A phenylalanine on one of the target's helices lay at the heart of this site, with nonpolar neighbours beside it and charged residues around the rim. The target was a bacterial protein annotated as an MFS transporter, possibly just one domain of it, and the binder was a 67-residue minibinder.

Target sequence: MVEADGLCMSYGPVVALADASFKAKKGEVLGLLGPNGAGKTTTMKILTTQIVPTAGQAKVAGFDILKEAIEVRRRVGYLPETPPLYPEMEVAEYLDFVGKARGLDGAALKQRVDYVVHACGLRTVYRTPVGTLSRGYGQRTGLAQALIHDPEVLILDEPTSGLDPIQIMGIRELIRAIAKDKTILFSTHILQEAQAISDRIVIITEGNIVADGTVEELEAKVSRGQRFSLTVKTAASDLKNALTGLKSRADIDFNITELSGYSKAMIETSSGTGIWEQLTELIHTNKWPVKEFTRKRASLEEAFRYYVKPRTKEKAA

Starting binder: MKLPKDAQDALDYYTELFKRRYKKLPKGKRKQYRKDRIEDFKKLVYFFFMEDVAEEQLKQFKRRSKS

Modelled complex:
């Protein structure tokens, strides 16, 4: 449904996109996650035909963004971070204008306006000037604008940015409801939003795609085997000696910290088997009182830090 | 590419809304109001229409909003 192949964009000496390649499947919610300035907005402007890329190719809903821009625009709804508004228009007047701009006529226009007002929860602000809306209602109005012509693909730039937690939950629920019959590409710099909304996540930094996968896949790529957290009531030296002994027999690495009368080890293995059982045996042999003994996996936050880390570039093999 | 009739009607409505509000303002506030509404109109037409159409519509709005 969305295909980007080698997208590049330069603004004079500034390279906003160096190589952006990714795909979103029909019916998929794809999150474009990255720090501010990473190329998220530039990517979305290219895919919505708002700007022409310096190089590369893209198709949206099966149409080429360069040769078939009008066909793309008919099939794409775009919520930019700051929607263009005439502040003195009521919500009703604004949506009527947007529908007409998309080529809707009288009866069809009325039906689509009624639909998006209901779907986006705008009934109570229908006659309210757009410029006086709360940020939450402003975003709902922007979503209604993006939906009015019944597009197959939605492209949403930072759809929850600047909202309080209750407003964020409402927007998430709205996006999930829309996603039932549409393909969605949204951007965020907030990991929690990417994780909460996306089926897959693409990580972009410095104009490059550095990762692409489900949350589980991204976490697995930085989880180089098994991880264990063991917190026991013993001296750090005792725990270190025991784990050093285990290291001579098993392929593990560990790090120990002291916590108010307890010692905590983070234990990793890339290829060891039976490590849980061997740790259990160490606990029993040393008669350590146990506060915590759990299997751990990397978080999305750890994966994000790994991929956007400036010291080392790592390519998947 | 020229606009569909309904889209042109919507832009004409936007211009008439501007004119009504402009006439109600004290003279000292009119210059800034027009400047702000031109910027709003520019953002609107460049968002919804192809660049050549948007530029022509912006040029027309600037002309029509002078009085």
């Amino acid at each position: 449904m969305v295909e980007a192949d080698g997208l590049c964009m330069s603004y004079g000496p500034v390279v906003a996109l160096a190589d952006a390649s990714f795909k979103a499947k029909k019916g998929e919610v794809l999150g474009l996650l990255g720090p501010n300035g990473a190329g998220k907005t530039t990517t979305m402007k290219i895919l919505t035909t708002q700007i022409v890329p310096t190089a590369g190719q893209a198709k949206v809903a099966g149409f080429d963004i360069l040769k078939e821009a009008i066909e793309v625009r008919r099939r794409v709804g775009y919520l930019p971070e700051t929607p263009p508004l005439y502040p003195e228009m009521e919500v009703a007047e604004y949506l009527d204008f947007v529908g007409k701009a998309r080529g809707l006529d009288g009866a069809a226009l009325k039906q689509r306006v009624d639909y998006v007002v209901h779907a986006c929860g705008l009934r109570t602000v229908y006659r309210t000037p757009v410029g006086t809306l709360s940020r939450g209602y402003g975003q709902r109005t922007g979503l209604a604008q993006a939906l009015i012509h019944d597009p197959e693909v939605l492209i949403l730039d930072e759809p929850t940015s600047g909202l309080d937690p209750i407003q964020i939950m409402g927007i998430r629920e709205l996006i999930r409801a829309i996603a039932k019959d549409k393909t969605i590409l949204f951007s965020t710099h907030i990991l929690q939003e990417a994780q909460a909304i996306s089926d897959r996540i693409v990580i972009i930094t410095e104009g490059n795609i550095v990762a692409d996968g489900t949350v589980e896949e991204l976490e697995a790529k930085v989880s180089r085997g098994q991880r264990f957290s063991l917190t026991v009531k013993t001296a750090a030296s005792d725990l270190k000696n025991a784990l050093t002994g285990l290291k001579s027999r098993a392929d593990i690495d560990f790090n120990i910290t002291e916590l108010s009368g307890y010692s905590k080890a983070m234990i990793e293995t890339s290829s060891g088997t039976g490590i849980w059982e061997q740790l259990t045996e160490l606990i029993h042999t040393n008669k350590w009182p146990v506060k915590e003994f759990t299997r751990k996996r990397a978080s999305l936050e750890e994966a994000f830090r790994y991929y956007v880390k400036p010291r080392t570039k790592e390519k998947a093999a | 590419m020229k606009l569909p009739k309904d889209a042109q009607d919507a832009l004409d409505y936007y211009t008439e809304l501007f004119k009504r509000r402009y006439k109600k303002l004290p003279k000292g506030k009119r210059k800034q109001y027009r400047k702000d509404r031109i910027e709003d109109f520019k953002k609107l037409v460049y968002f919804f229409f192809m660049e050549d159409v948007a530029e022509e519509q912006l040029k027309q709005f600037k002309r029509r909003s002078k009085s």

That phenylalanine, target Phe97, was covered by Ala10 and Leu11 from the binder's first helix and by Leu44 and Phe48 from its second. Every structure here, and every gain, loss or tie, was computed rather than measured. Each variant was built on the best design so far, called the reference.

## Variant 1: Ala7Asp and Asp40Leu

With Ala7Asp and Asp40Leu, the predicted grip on the target loosened sharply. In helix 1, Ala7 had grazed target Lys100 and Ala101, while Asp40 in helix 2 had rested on target Pro87. No reliable pose emerged. Crowding a carboxylate against the target helix may have been costly, but neither swap was tested alone.

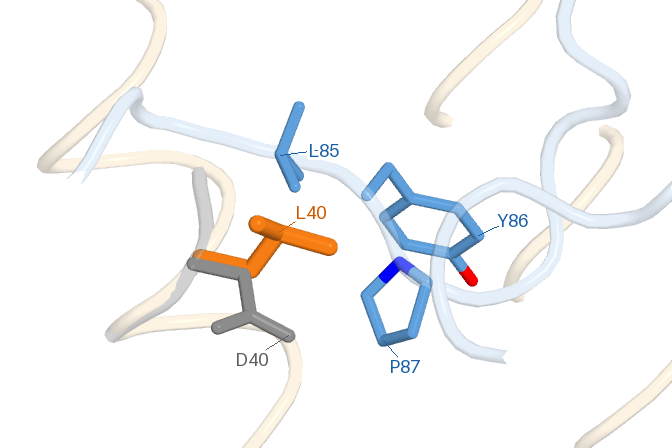
Asp40Leu, laid onto the earlier pose near target Tyr86 and Pro87, with the old side chain gray, the new one orange and target residues blue. Dashes in these pictures mark polar contacts in a single prediction; the text goes by what most predictions agree on, which may be fewer bonds.

## Variant 2: Arg37Gln and Phe49Val

Taking on Arg37Gln and Phe49Val brought a large loss of predicted binding. Arg37 in helix 2 had lain against target Tyr86, and Phe49 in the following loop against target Ala101. Both replacements were shorter and perhaps fell short of those partners, though the complex was too uncertain to tell.

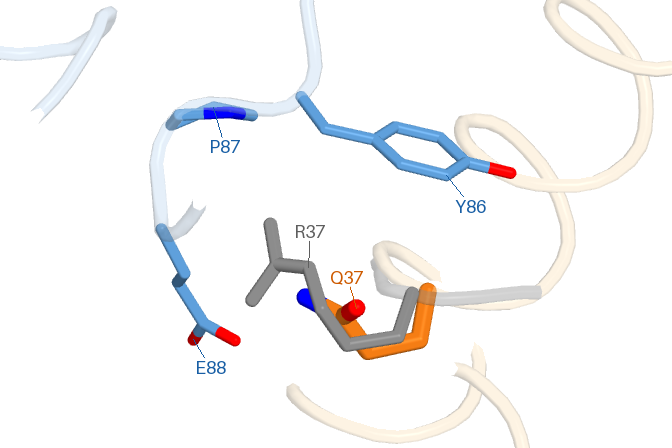
Arg37Gln beside target Tyr86, Pro87 and Glu88.

## Variant 3: Leu44Trp

Leu44Trp was tried, and modelled binding dropped steeply. The helix 2 leucine had nestled against target Pro84 and Phe97, whereas the tryptophan variant could not be placed with confidence. The indole was probably too bulky for that space.

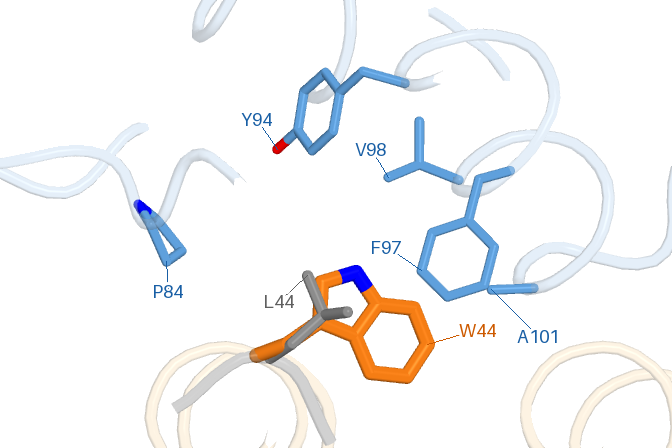
Leu44Trp among target Pro84, Tyr94, Phe97 and Val98.

## Variant 4: Leu17Phe

In the Leu17Phe variant, predicted recognition of the target was about equal to that of the reference. The helix 1 leucine had only brushed target Met89, and the phenylalanine leaned on target Glu88 instead. An aromatic ring presumably gained little from an acidic neighbour, and the swap was not kept.

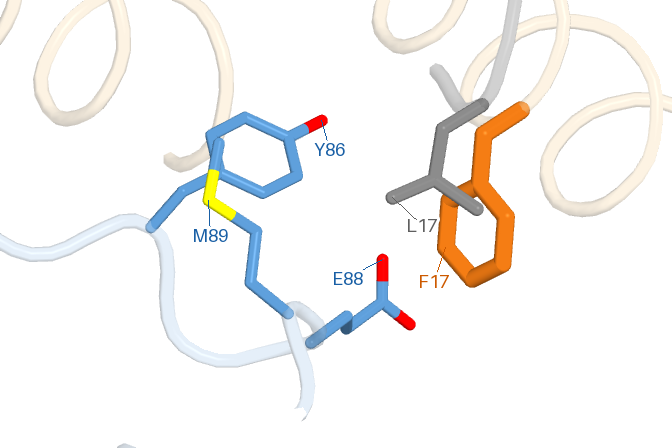
Leu17Phe near target Tyr86, Glu88 and Met89.

## Variant 5: Ala10Arg, Leu11Ile and Met50Leu

The computed grip of the variant carrying Ala10Arg, Leu11Ile and Met50Leu loosened greatly. Binder Ala10 had sat against target Phe97 and Lys100, Leu11 against Phe97, and the loop residue Met50 against target Arg73. No dependable pose remained. A long, charged arginine in an alanine's space was a plausible culprit, but the other swaps could have contributed.

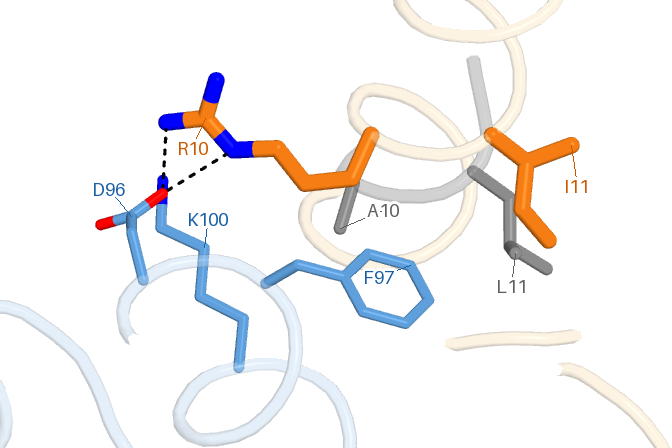
Ala10Arg and Leu11Ile by target Asp96, Phe97 and Lys100.

## Variant 6: Ala7Val and Phe49Leu

Giving the binder Ala7Val and Phe49Leu resulted in a heavy loss of expected binding. Both original residues had met target Ala101, Ala7 only lightly, and the new contacts could not be established. Valine suits helices less well than alanine, and leucine lacks a flat ring, so either might have unsettled this patch.

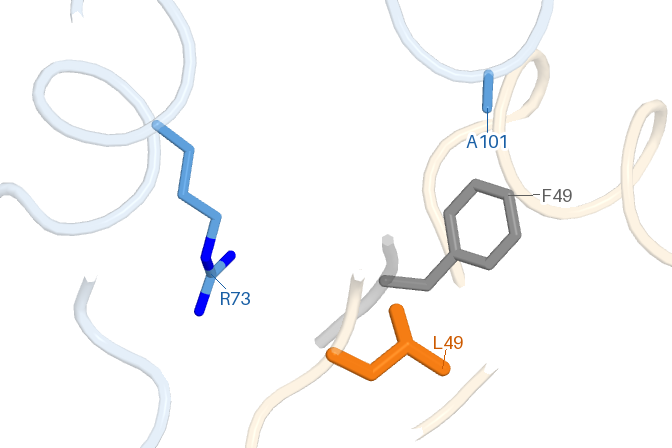
Phe49Leu with target Arg73 and Ala101.

## Variant 7: Tyr14Met, Arg37Gln and Phe49Leu

Tyr14Met, Arg37Gln and Phe49Leu went in together, and predicted binding fell a long way. Tyr14 in helix 1 had spanned target Tyr86 and Met89, while the other two swaps again altered contacts with target Tyr86 and Ala101. The variant had no trustworthy pose. Every variant that replaced binder Phe49 had fared badly, which suggested a role for its ring without isolating it.

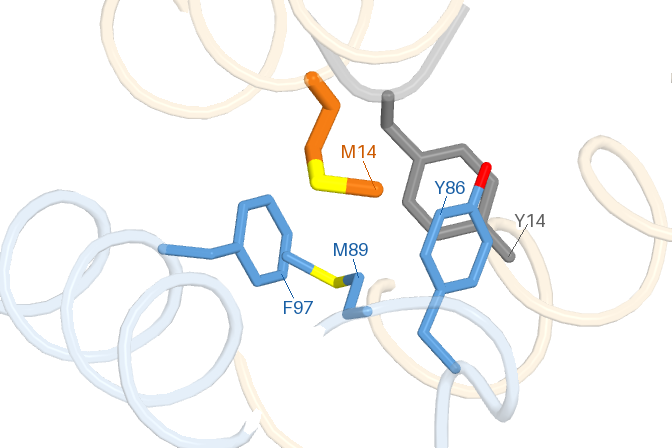
Tyr14Met facing target Tyr86, Met89 and Phe97.

## Variant 8: Met50Phe

In the Met50Phe variant, modelled recognition improved over the reference. Methionine had reached only target Arg73, whereas phenylalanine kept that contact and added Ala69 and Ile70 on the same target helix. The broad ring seemed to cover more nonpolar surface. This became the reference.

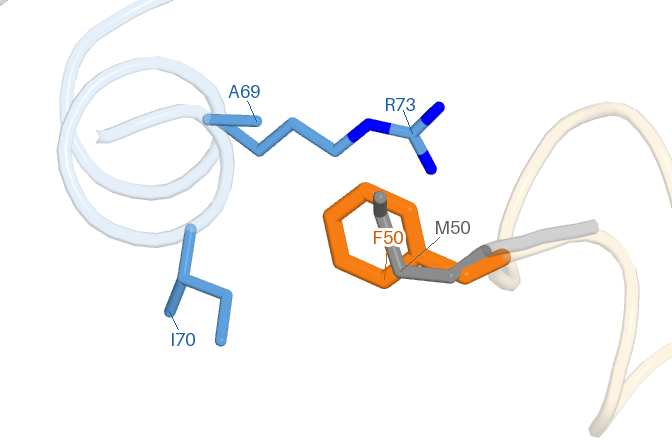
Met50Phe alongside target Ala69, Ile70 and Arg73.

## Variant 9: Asp6Asn, Arg21Lys and Phe48Leu

With Asp6Asn, Arg21Lys and Phe48Leu, the predicted grip neither tightened nor loosened appreciably. In helix 1, Asp6 had touched target Lys100 but sat near the like charge of target Asp105. Asparagine removed that repulsion and hydrogen-bonded to the target backbone at Gly103 and Leu104. Lys21, however, lost the arginine's salt bridge to target Glu88.

Binder Phe48 had contacted target Pro84, Phe97, Val98, Ala101 and Arg102. Leucine retained only Ala101 and added a backbone hydrogen bond to target Arg73. Gains and losses may have cancelled, and the reference stayed.

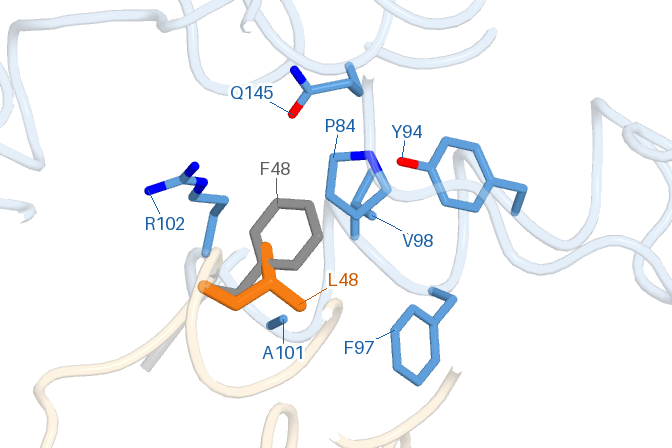
Phe48Leu amid target Pro84, Phe97, Val98, Ala101 and Arg102.

## Variant 10: Leu17Ile, Tyr46Phe and Ser65Val

Adopting Leu17Ile, Tyr46Phe and Ser65Val produced a large improvement in computed binding. Leu17 had skimmed target Glu88 in the reference, but isoleucine settled against target Met89 and Glu93. Binder position 46 hardly reached target Gln50 with either ring, and position 65 in helix 3 made no lasting contact.

Elsewhere, binder Lys5 gained a salt bridge to target Asp105, and binder Asp9 replaced Asp6 next to target Lys100 and Asp105. The isoleucine's fit was the most direct explanation, though unproven. All three swaps were carried forward.

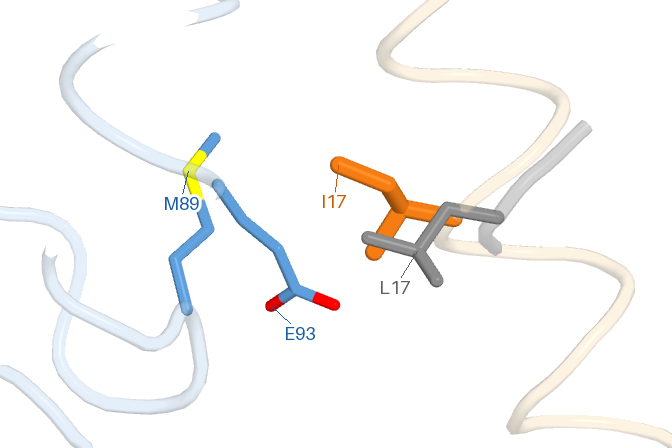
Leu17Ile by target Met89 and Glu93, with the old binder laid onto the new pose.

## Variant 11: Val45Met and Phe50Tyr

Val45Met and Phe50Tyr were tried, and modelled binding dropped. Met45 in helix 2 reached target Phe97, which valine had not, while binder Phe41 lost its contact with that ring. Tyr50 hydrogen-bonded to the backbone of target Ile70 but gave up Ala69, and binder Tyr13 lost a hydrogen bond to target Asp96. The new contacts apparently did not repay the lost ones, and neither swap was kept.

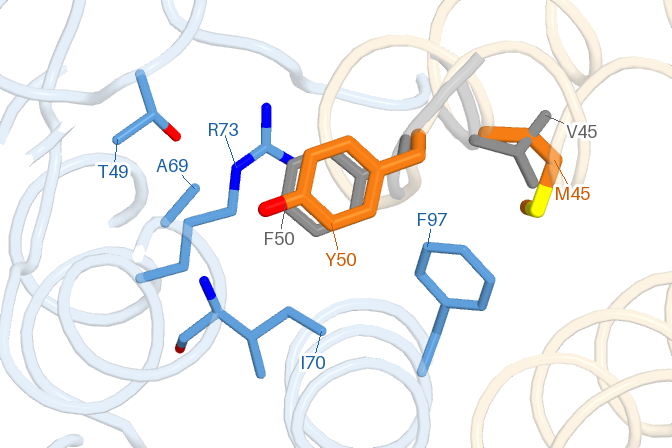
Phe50Tyr and Val45Met with target Ala69, Ile70, Arg73 and Phe97.

## Variant 12: Phe50Met

In the Phe50Met variant, predicted recognition roughly matched the reference. The restored methionine held target Arg73 but let go of Ala69 and Ile70. The contacts did not explain why the ring had helped earlier yet mattered little here, so its value perhaps depended on the rest of the binder. Phe50 stayed.

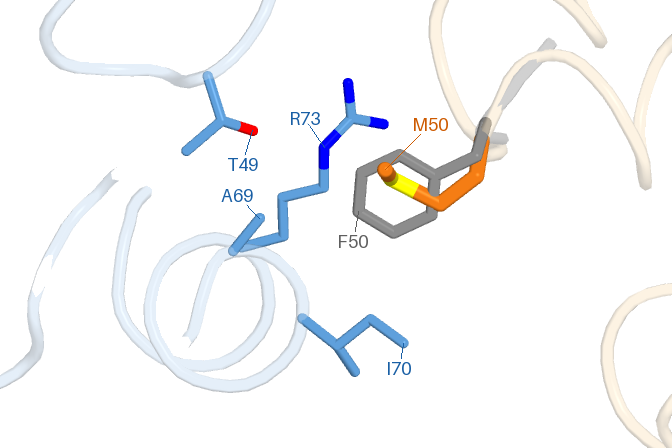
Phe50Met next to target Ala69, Ile70 and Arg73.

## Variant 13: Asp6Asn and Phe46Tyr

The computed grip of the variant with Asp6Asn and Phe46Tyr tightened. Asp6 had made only glancing contact with target Lys100, Ala101 and Gly103, whereas asparagine hydrogen-bonded to the backbone of Ala101. An amide can donate to a backbone carbonyl, which a carboxylate cannot. The restored Tyr46 still scarcely met target Gln50, making Asn6 the likelier contributor, although it had been part of a tie in variant 9. Both swaps entered the reference.

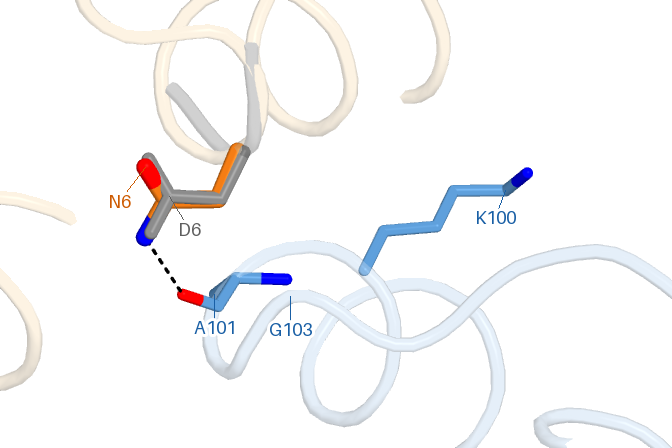
Asp6Asn near target Lys100, Ala101 and Gly103.

## Variant 14: Ala10Ile

Taking on Ala10Ile cost the binder a great deal of predicted binding. Isoleucine kept the alanine's contacts with target Phe97 and Ala101 and added Lys100. One helical turn away, however, binder Tyr13 lost its hold on target Glu93 and Asp96, including the hydrogen bond. The larger side chain probably wedged helix 1 out of position, and the swap was dropped.

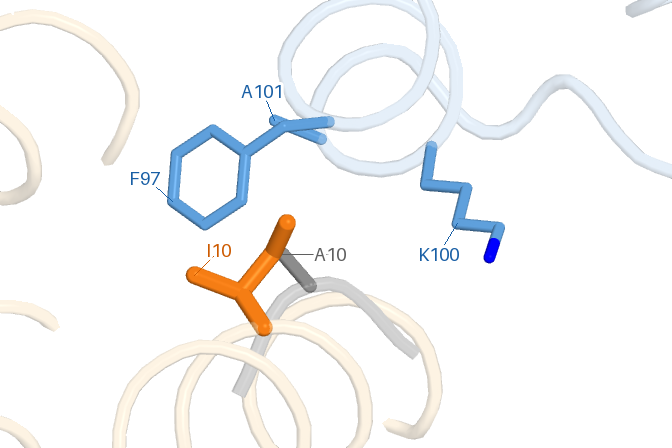
Ala10Ile against target Phe97, Lys100 and Ala101.

## What the predictions favored

The best design was variant 13, predicted to bind far better than the start. It carried Asp6Asn, Leu17Ile, Met50Phe and Ser65Val.

Final binder: MKLPKNAQDALDYYTEIFKRRYKKLPKGKRKQYRKDRIEDFKKLVYFFFFEDVAEEQLKQFKRRVKS

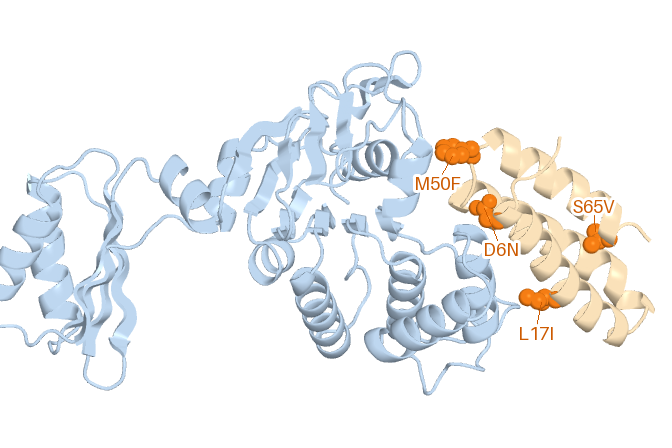
The final complex, with the target pale blue, the binder pale orange and side chains that differ from the start as orange spheres.

The predictions favored a closely fitted nonpolar core, with binder Ala10, Tyr13, Tyr14, Phe41, Leu44 and Phe48 surrounding target Phe97. Position 10 appeared to need a small side chain, and position 44 did far better with leucine than tryptophan. Binder Phe47 and Phe49 extended the core over target Pro84 and Ala101 respectively. Phenylalanine at 50 matched or beat methionine, and isoleucine at 17 accompanied a large gain.

At the rim, the favored design offered hydrogen bonds from Asn6, Tyr13 and Tyr33, and positive charges from Lys5, Arg20 and Arg21 toward target Asp105, Glu93 and Glu88. The clearest thing to avoid was extra bulk at binder positions 10 and 44. On the weaker evidence of combined swaps, the predictions also discouraged enlarging Ala7, shortening Arg37 or removing the ring of Phe49.